# Design review: a minibinder against a Hint domain protein

The target was a Hedgehog/Intein (Hint) domain-containing protein from Paracoccaceae, possibly a single domain of it.

Target sequence: MFAESISLAPPLKAPGKFKPALTHPGPQGFAGETVLRTIFGLRAVSRLVAGDLLLDTQNRMVELRGIRTYRAAPAEVVRVEPSAFGLGLAPGRLDRALVVGAGQKLGVCDWRTEILFSAPALSPASRLVDGVNLHHADCPVTLFELAFDDDTIITADGITTMISGSGA

Starting binder, 73 residues: GIEEKLFNIMYNALKKWDKYPKESKKELEESAEELEKKGLYDLAKRIKLMIDHIKDNKENRKSLKDFMDYYKQ

The two are predicted to dock like this:
Amino acid sequence: MFAESISLAPPLKAPGKFKPALTHPGPQGFAGETVLRTIFGLRAVSRLVAGDLLLDTQNRMVELRGIRTYRAAPAEVVRVEPSAFGLGLAPGRLDRALVVGAGQKLGVCDWRTEILFSAPALSPASRLVDGVNLHHADCPVTLFELAFDDDTIITADGITTMISGSGA
Amino acid sequence: GIEEKLFNIMYNALKKWDKYPKESKKELEESAEELEKKGLYDLAKRIKLMIDHIKDNKENRKSLKDFMDYYKQ
């Protein structure tokens, strides 16, 4: 249901042109164990290479153009605990924590998105931090940042997420 | 478009709510009535849902405002 709603509705808007000085969203990317859908099934992001064909939330093939890895400081990382199930982040539930860059956009479906859009919406992980269900990391984390030609909405460990295209 | 107008109506009412709660609520209710007269019942329902969540809950008003700030251009 949540995933179906996101696959039917495009993102309502990209982040605004202004950058909030006090709440910088942070870097994007996934910890290496994060599982993505490919044409050959589920695969950890650490095992992906440029040229691999992933599946978006509409089951369309999208070509991975590149992967960058970098070491993110703890404050630049958000850990999404399985307890976040009731926050409307996932159409099901997490089996394990999802670890992403603080700027990684995650799908949200709750009373706020129903009011604003009648549909799920995307928000940087940093804006969802509550110190319990979503919190910053305790140590540096190596993040894998994916590159695509166009804005791409995929599922990461069952959570809907958007990756901005490099052609922009 | 109608979605952008609705967003702005909701945002402005929310921004004024703590200082002018009765006026802000009335403006939202009038907007919902206008939408219903035009047959736009789903949009009017979203306004009514907003009122229900924010009218008696300051934390909800702050949470919705912070969420909307991400989308405001």

The site centred on a largely hydrophobic helical stretch of the target, W111 to F117, with the strand residues L122 and P124 nearby. The binder met it with helices 1, 3 and 4. Every structure and effect described here was computed rather than measured.

## Helix 4 and the adjoining face of helix 3

Step 1 combined F67->Y and M68->F. Binder F67 had rested against target R112, T113 and L116, and M68 against L116. The variant kept about the same predicted affinity, so the starting design remained the current lead. Both new rings retained those partners in a shifted pose, and Y67 also reached target P15. The surface apparently accommodated this aromatic pair without rewarding it.

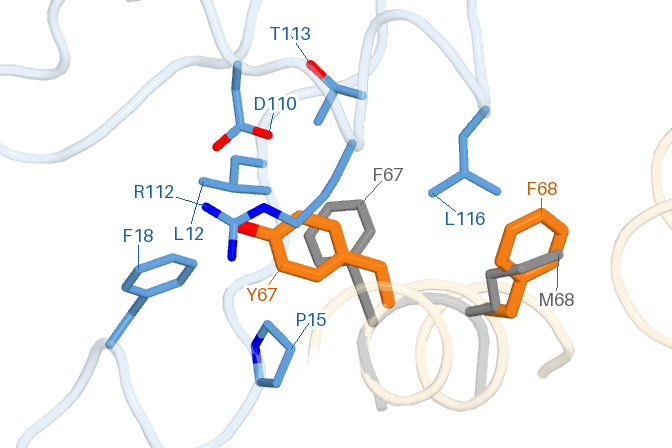
F67->Y and M68->F, with old side chains gray, new ones orange and target residues, including P15, R112, T113 and L116, blue. Each close-up shows one of several predicted models, with close polar atoms joined by dashes; some don't hold up in repeat predictions, and the text doesn't count them.

Step 2 made S63->N, at a binder serine that hydrogen-bonded to target R112. Modelled binding showed a gain over the current lead, and the substitution was carried forward. Asparagine kept the hydrogen bond, while binder F67, a helical turn away, gained contact with target L128. The benefit may therefore have been indirect, through better seating of that ring.

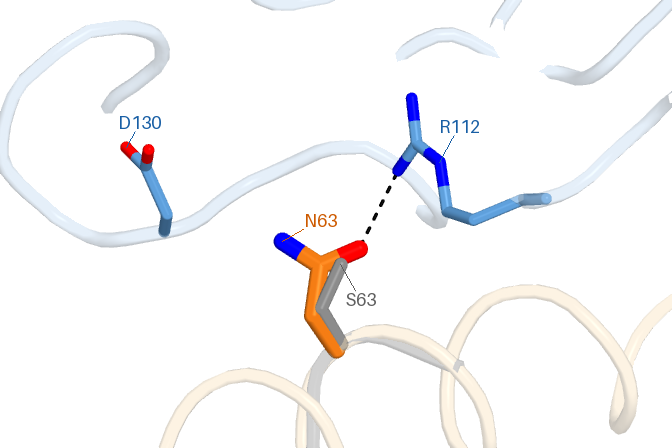
S63->N beside target R112 and D130.

Step 3 paired L49->Q with K72->I. Binder L49 had lain against target E114 and I115, while K72 grazed K19 and P20. Predicted affinity was higher, and this variant became the current lead. Q49 only brushed target I115, as I72 did A21. Elsewhere, binder F7 gained target F117 and binder I54 gained W111, though N63 lost its hydrogen bond. Better hydrophobic packing nearby may explain the gain, but neither substitution could be credited alone.

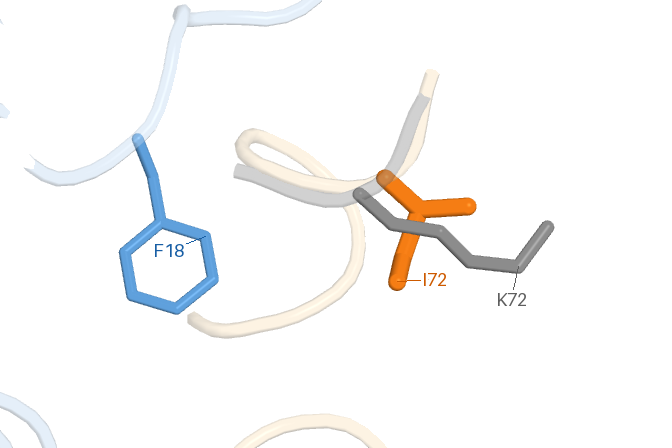
K72->I near target F18.

## The central face of helix 4

Step 4 introduced F67->I and Y71->R. Binder F67 had nestled among target V108, R112, T113, L116, S123 and L128, while Y71 touched F117 and hydrogen-bonded to the L122 backbone. Applied to the current lead, the pair was predicted to disfavor binding strongly and was dropped. No reliable bound arrangement emerged. Branched isoleucine probably could not fill a flat ring's space, and arginine may have brought unwelcome charge beside target F117.

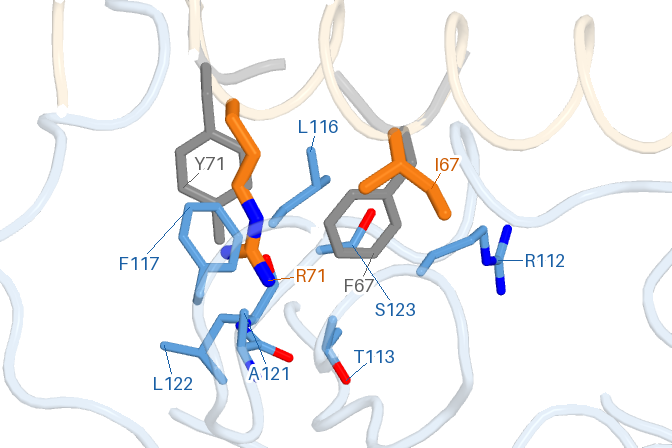
F67->I and Y71->R laid onto the earlier pose, near target R112, L116, F117 and L122.

Step 5 tried N60->M and L64->D. Both original residues had contacted target W111, and L64 also met R112 and L116. The change sharply decreased expected affinity and was not kept. The binder could not be placed with confidence. The cost of burying a charged aspartate where leucine had covered nonpolar surface was a plausible cause, although methionine may have contributed.

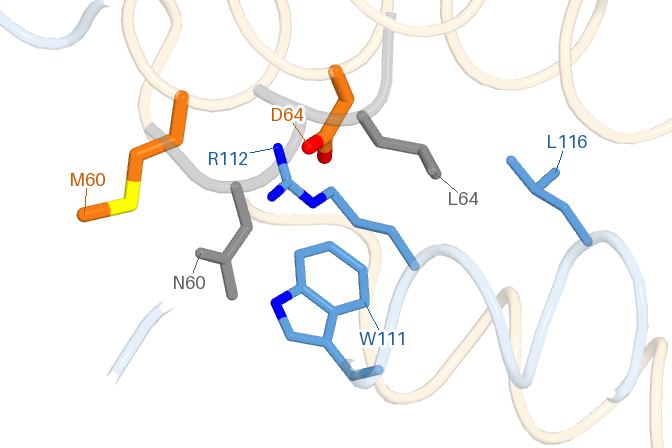
N60->M and L64->D laid onto the earlier pose, with target W111, R112 and L116.

Step 6 combined N63->D and Y71->M. Binder N63 had only skimmed target R112, whereas Y71 engaged F117 and the L122 backbone. The variant lost much of its predicted affinity and was set aside. D63 stayed marginal, and M71 still touched target F117 but had no hydroxyl for the hydrogen bond. The pose moved, separating binder F7, I54 and F67 from target F117, W111 and V108, respectively. The tyrosine may have helped hold the binder in register.

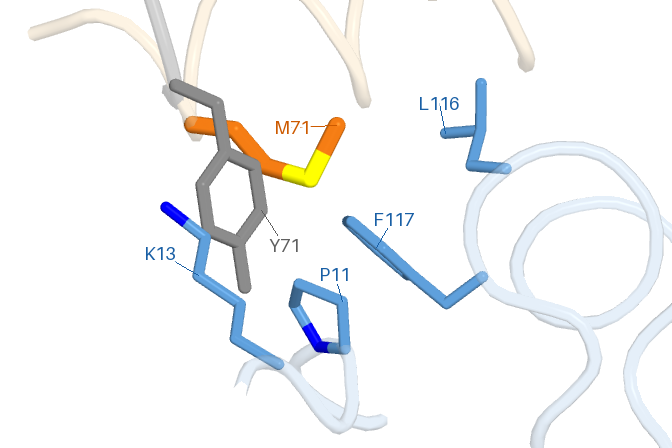
Y71->M with target P11, K13, L116 and F117.

## Helix 1 and its neighbours across the interface

Step 7 made E3->D and E4->V. Binder E3 had grazed target F18 and L116, and E4 had leaned on F18. Computed binding showed a loss relative to the current lead, which stayed in place. Neither new residue held a steady contact. Binder I54 lost target W111 and F67 lost L128, although N63 regained its bond to R112. The shorter side chains perhaps failed to reach this edge of the site.

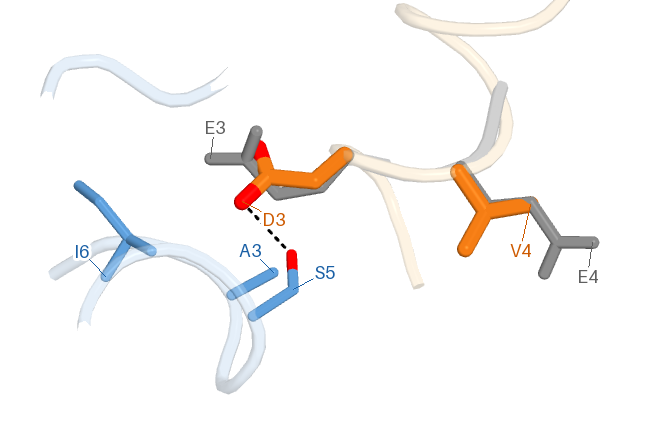
E3->D and E4->V with target A3, S5 and I6.

Step 8 paired M10->V with Y71->V. Binder M10 had touched target I115, and Y71 had met F117 and L122. Predicted affinity was far lower, and the pair was discarded. No dependable pose was available to explain why. Valine is short, lacks a hydroxyl and is a relatively poor helix former, so it could have weakened either position.

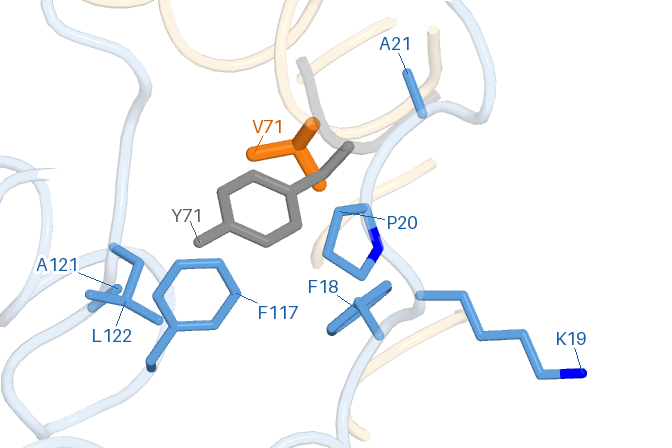
Y71->V laid onto the earlier pose, near target F18, F117, A121 and L122.

Step 9 introduced F7->Y and H53->R. Binder F7 had sat against target F18, L116 and F117, and H53 against W111. Together the substitutions strongly disfavored modelled binding and were not retained. Y7 lost target F18, while R53 kept W111 and added I115. In the shifted pose, binder I54 left target W111 and F67 left V108 and L128. Extra polarity and bulk against a hydrophobic surface may have displaced the binder.

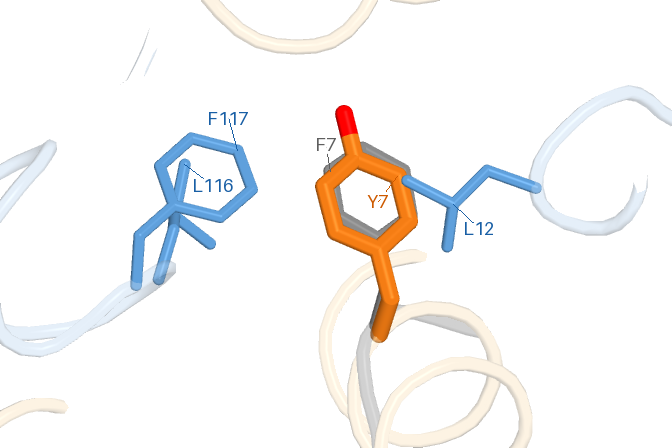
F7->Y beside target L12, L116 and F117.

Step 10 tried E3->N and M10->F. Binder E3 had made glancing contact with target F18 and L116, and M10 had rested on I115. The change greatly decreased predicted affinity, leaving the current lead unchanged. N3 had no stable partner, and F10 met target L116 instead of I115. As the pose moved, binder L64 lost that same L116, F7 lost F117 and I54 lost W111. The rigid ring possibly crowded a space that flexible methionine had fitted.

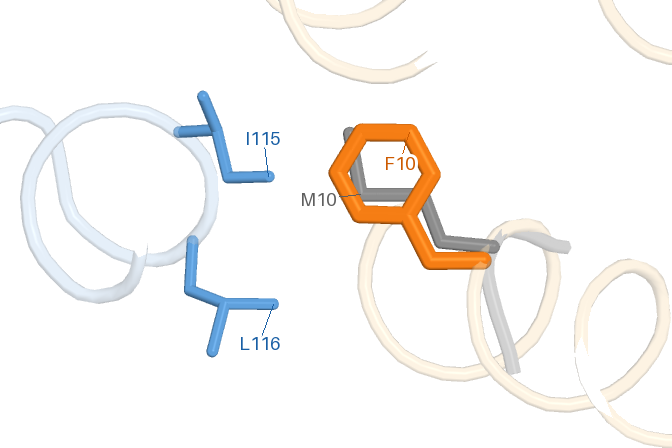
M10->F with target I115 and L116.

Step 11 combined E3->R and F67->W. Binder E3 had been peripheral, near target F18 and L116, while F67 filled the pocket bordered by V108, L116 and L128. The variant suffered a large loss of expected affinity and was dropped. Its placement on the target was uncertain. Tryptophan may have been too large for the pocket, though the charge reversal at binder position 3 could not be excluded.

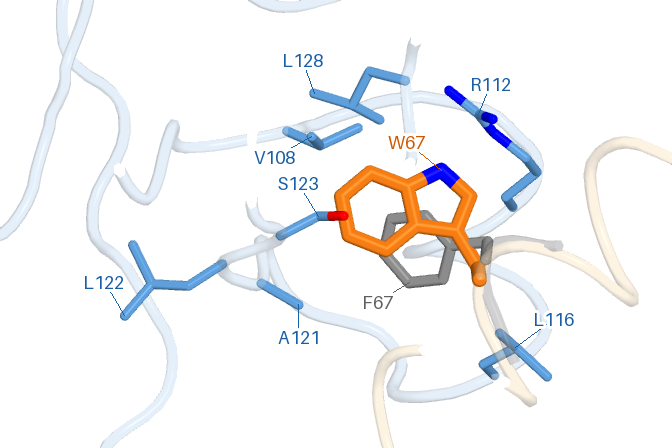
F67->W laid onto the earlier pose, among target V108, R112, L116, S123 and L128.

## Helix 3 and the target backbone

Step 12 made R46->N and M50->A. Both original residues had contacted target I115, and R46 also hydrogen-bonded to the backbone of I115 and L116. Predicted binding fell below that of the current lead, and neither substitution was kept. Both replacements still touched I115, but N46 bonded to target S118 instead. The pose shifted, costing binder I54 its contact with W111 and F67 those with V108 and L128. Arginine's long reach to the backbone may have helped orient the binder.

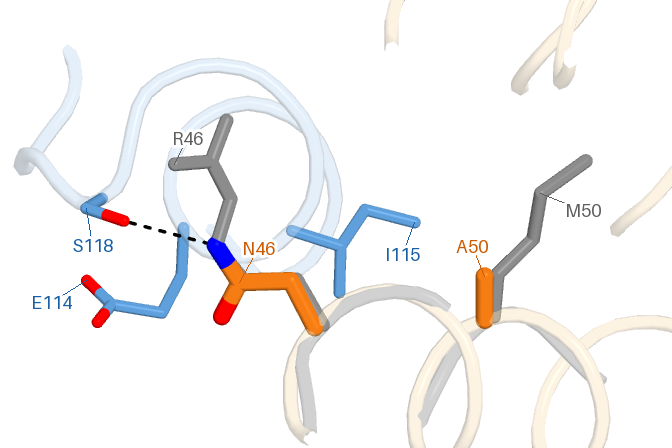
R46->N and M50->A with target E114, I115 and S118.

## The polar rim

Step 13 paired N63->Q with D66->N. Binder N63 had lightly touched target R112, as D66 had R127. Computed affinity was higher, and the variant became the current lead. Q63 brushed target D130 as well as R112, while N66 stayed loosely beside R127. A longer amide might suit that charged rim, but such faint contacts did not really explain the gain.

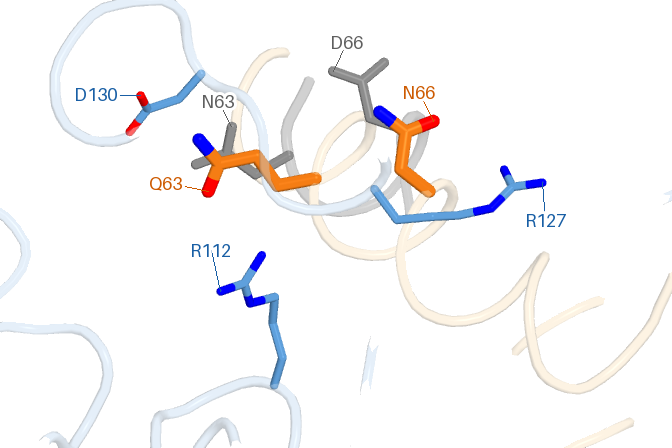
N63->Q and D66->N beside target R112, R127 and D130.

Step 14 introduced E4->R and N66->M. In the current lead, E4 had no steady target contact and N66 grazed target R127. The pair was predicted to disfavor binding heavily and was rejected. Neither new side chain found a lasting partner, and in a shifted pose binder F67 lost target V108, S123 and L128. That loosening probably mattered, but how these peripheral substitutions produced it was unclear.

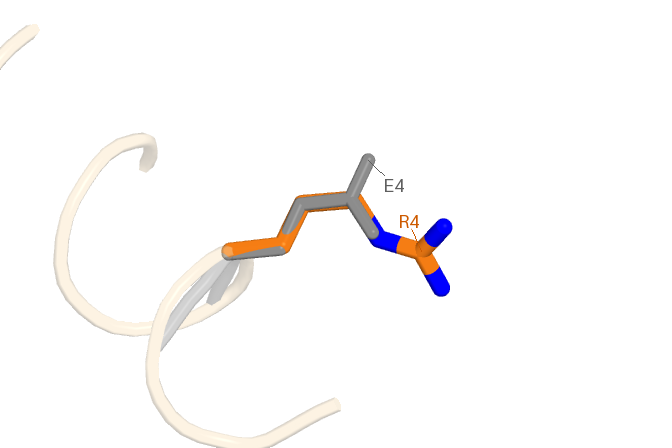
E4->R, with no target residue close enough to be drawn.

Step 15 tried N60->L and I72->E. Binder N60 had lain against target W111, and I72 had skimmed K19. The change steeply decreased modelled affinity and was not adopted. No trustworthy pose resulted, so there was no evidence that glutamate paired with the lysine. As in step 5, a hydrophobic replacement for binder N60 accompanied a large loss, hinting that a small polar residue suited this position, though neither step isolated it.

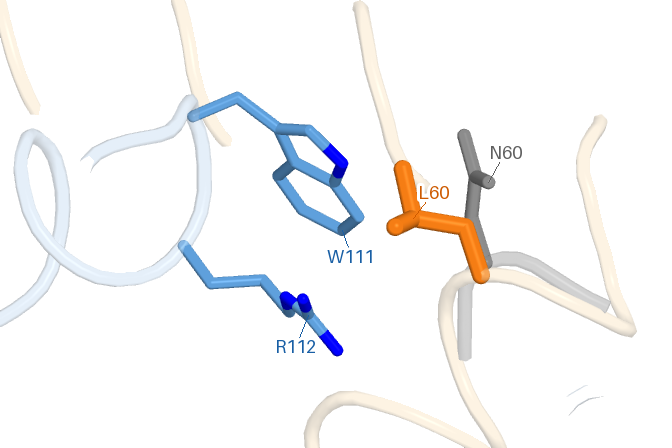
N60->L laid onto the earlier pose, with target W111 and R112.

## The interface as a whole

The best design was the one from step 13, carrying L49->Q, S63->Q (by way of asparagine), D66->N and K72->I. Its predicted binding was far better than that of the start, and its interface was modelled with confidence.

Final binder: GIEEKLFNIMYNALKKWDKYPKESKKELEESAEELEKKGLYDLAKRIKQMIDHIKDNKENRKQLKNFMDYYIQ

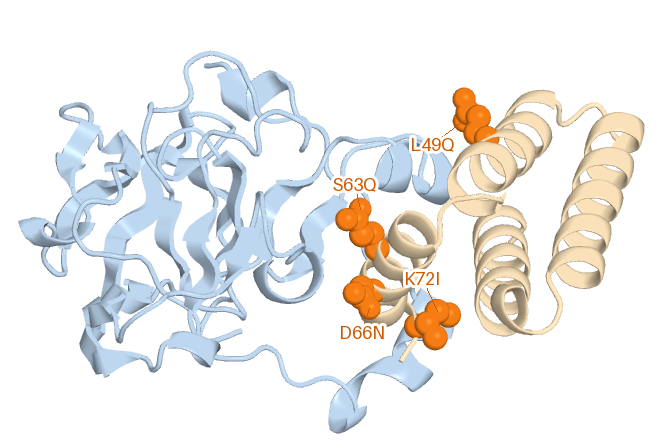
The final complex, with the target pale blue, the binder pale orange and side chains that differ from the start as orange spheres.

The predictions favored keeping the hydrophobic centre while tuning its rim. Binder F67 ended among target V108, R112, T113, L116, A121, S123 and L128, and its retreat from V108 or L128 recurred in weaker variants. Tyrosine was tolerated there in the starting design, whereas pairs containing isoleucine or tryptophan fared badly. Nonpolar side chains at binder F7, M10, M50, L64 and M68 covered target I115 to F117, with H53, N60 and L64 against W111.

The favored polar anchors were binder R46 and Y71, both hydrogen-bonded to target backbone, and the final model added a salt bridge from binder D69 to target R127. At the rim, the predictions favored neutral amides at binder positions 49, 63 and 66, alongside isoleucine at 72. The hydrogen bond from binder N63 to target R112 was a poor guide, since it returned in several losing variants.

Because every loss involved paired substitutions, the cautions remained inferences. The predictions argued against replacing binder Y71, shortening R46, resizing M10, making N60 hydrophobic, or bringing charge into the nonpolar patch around L64.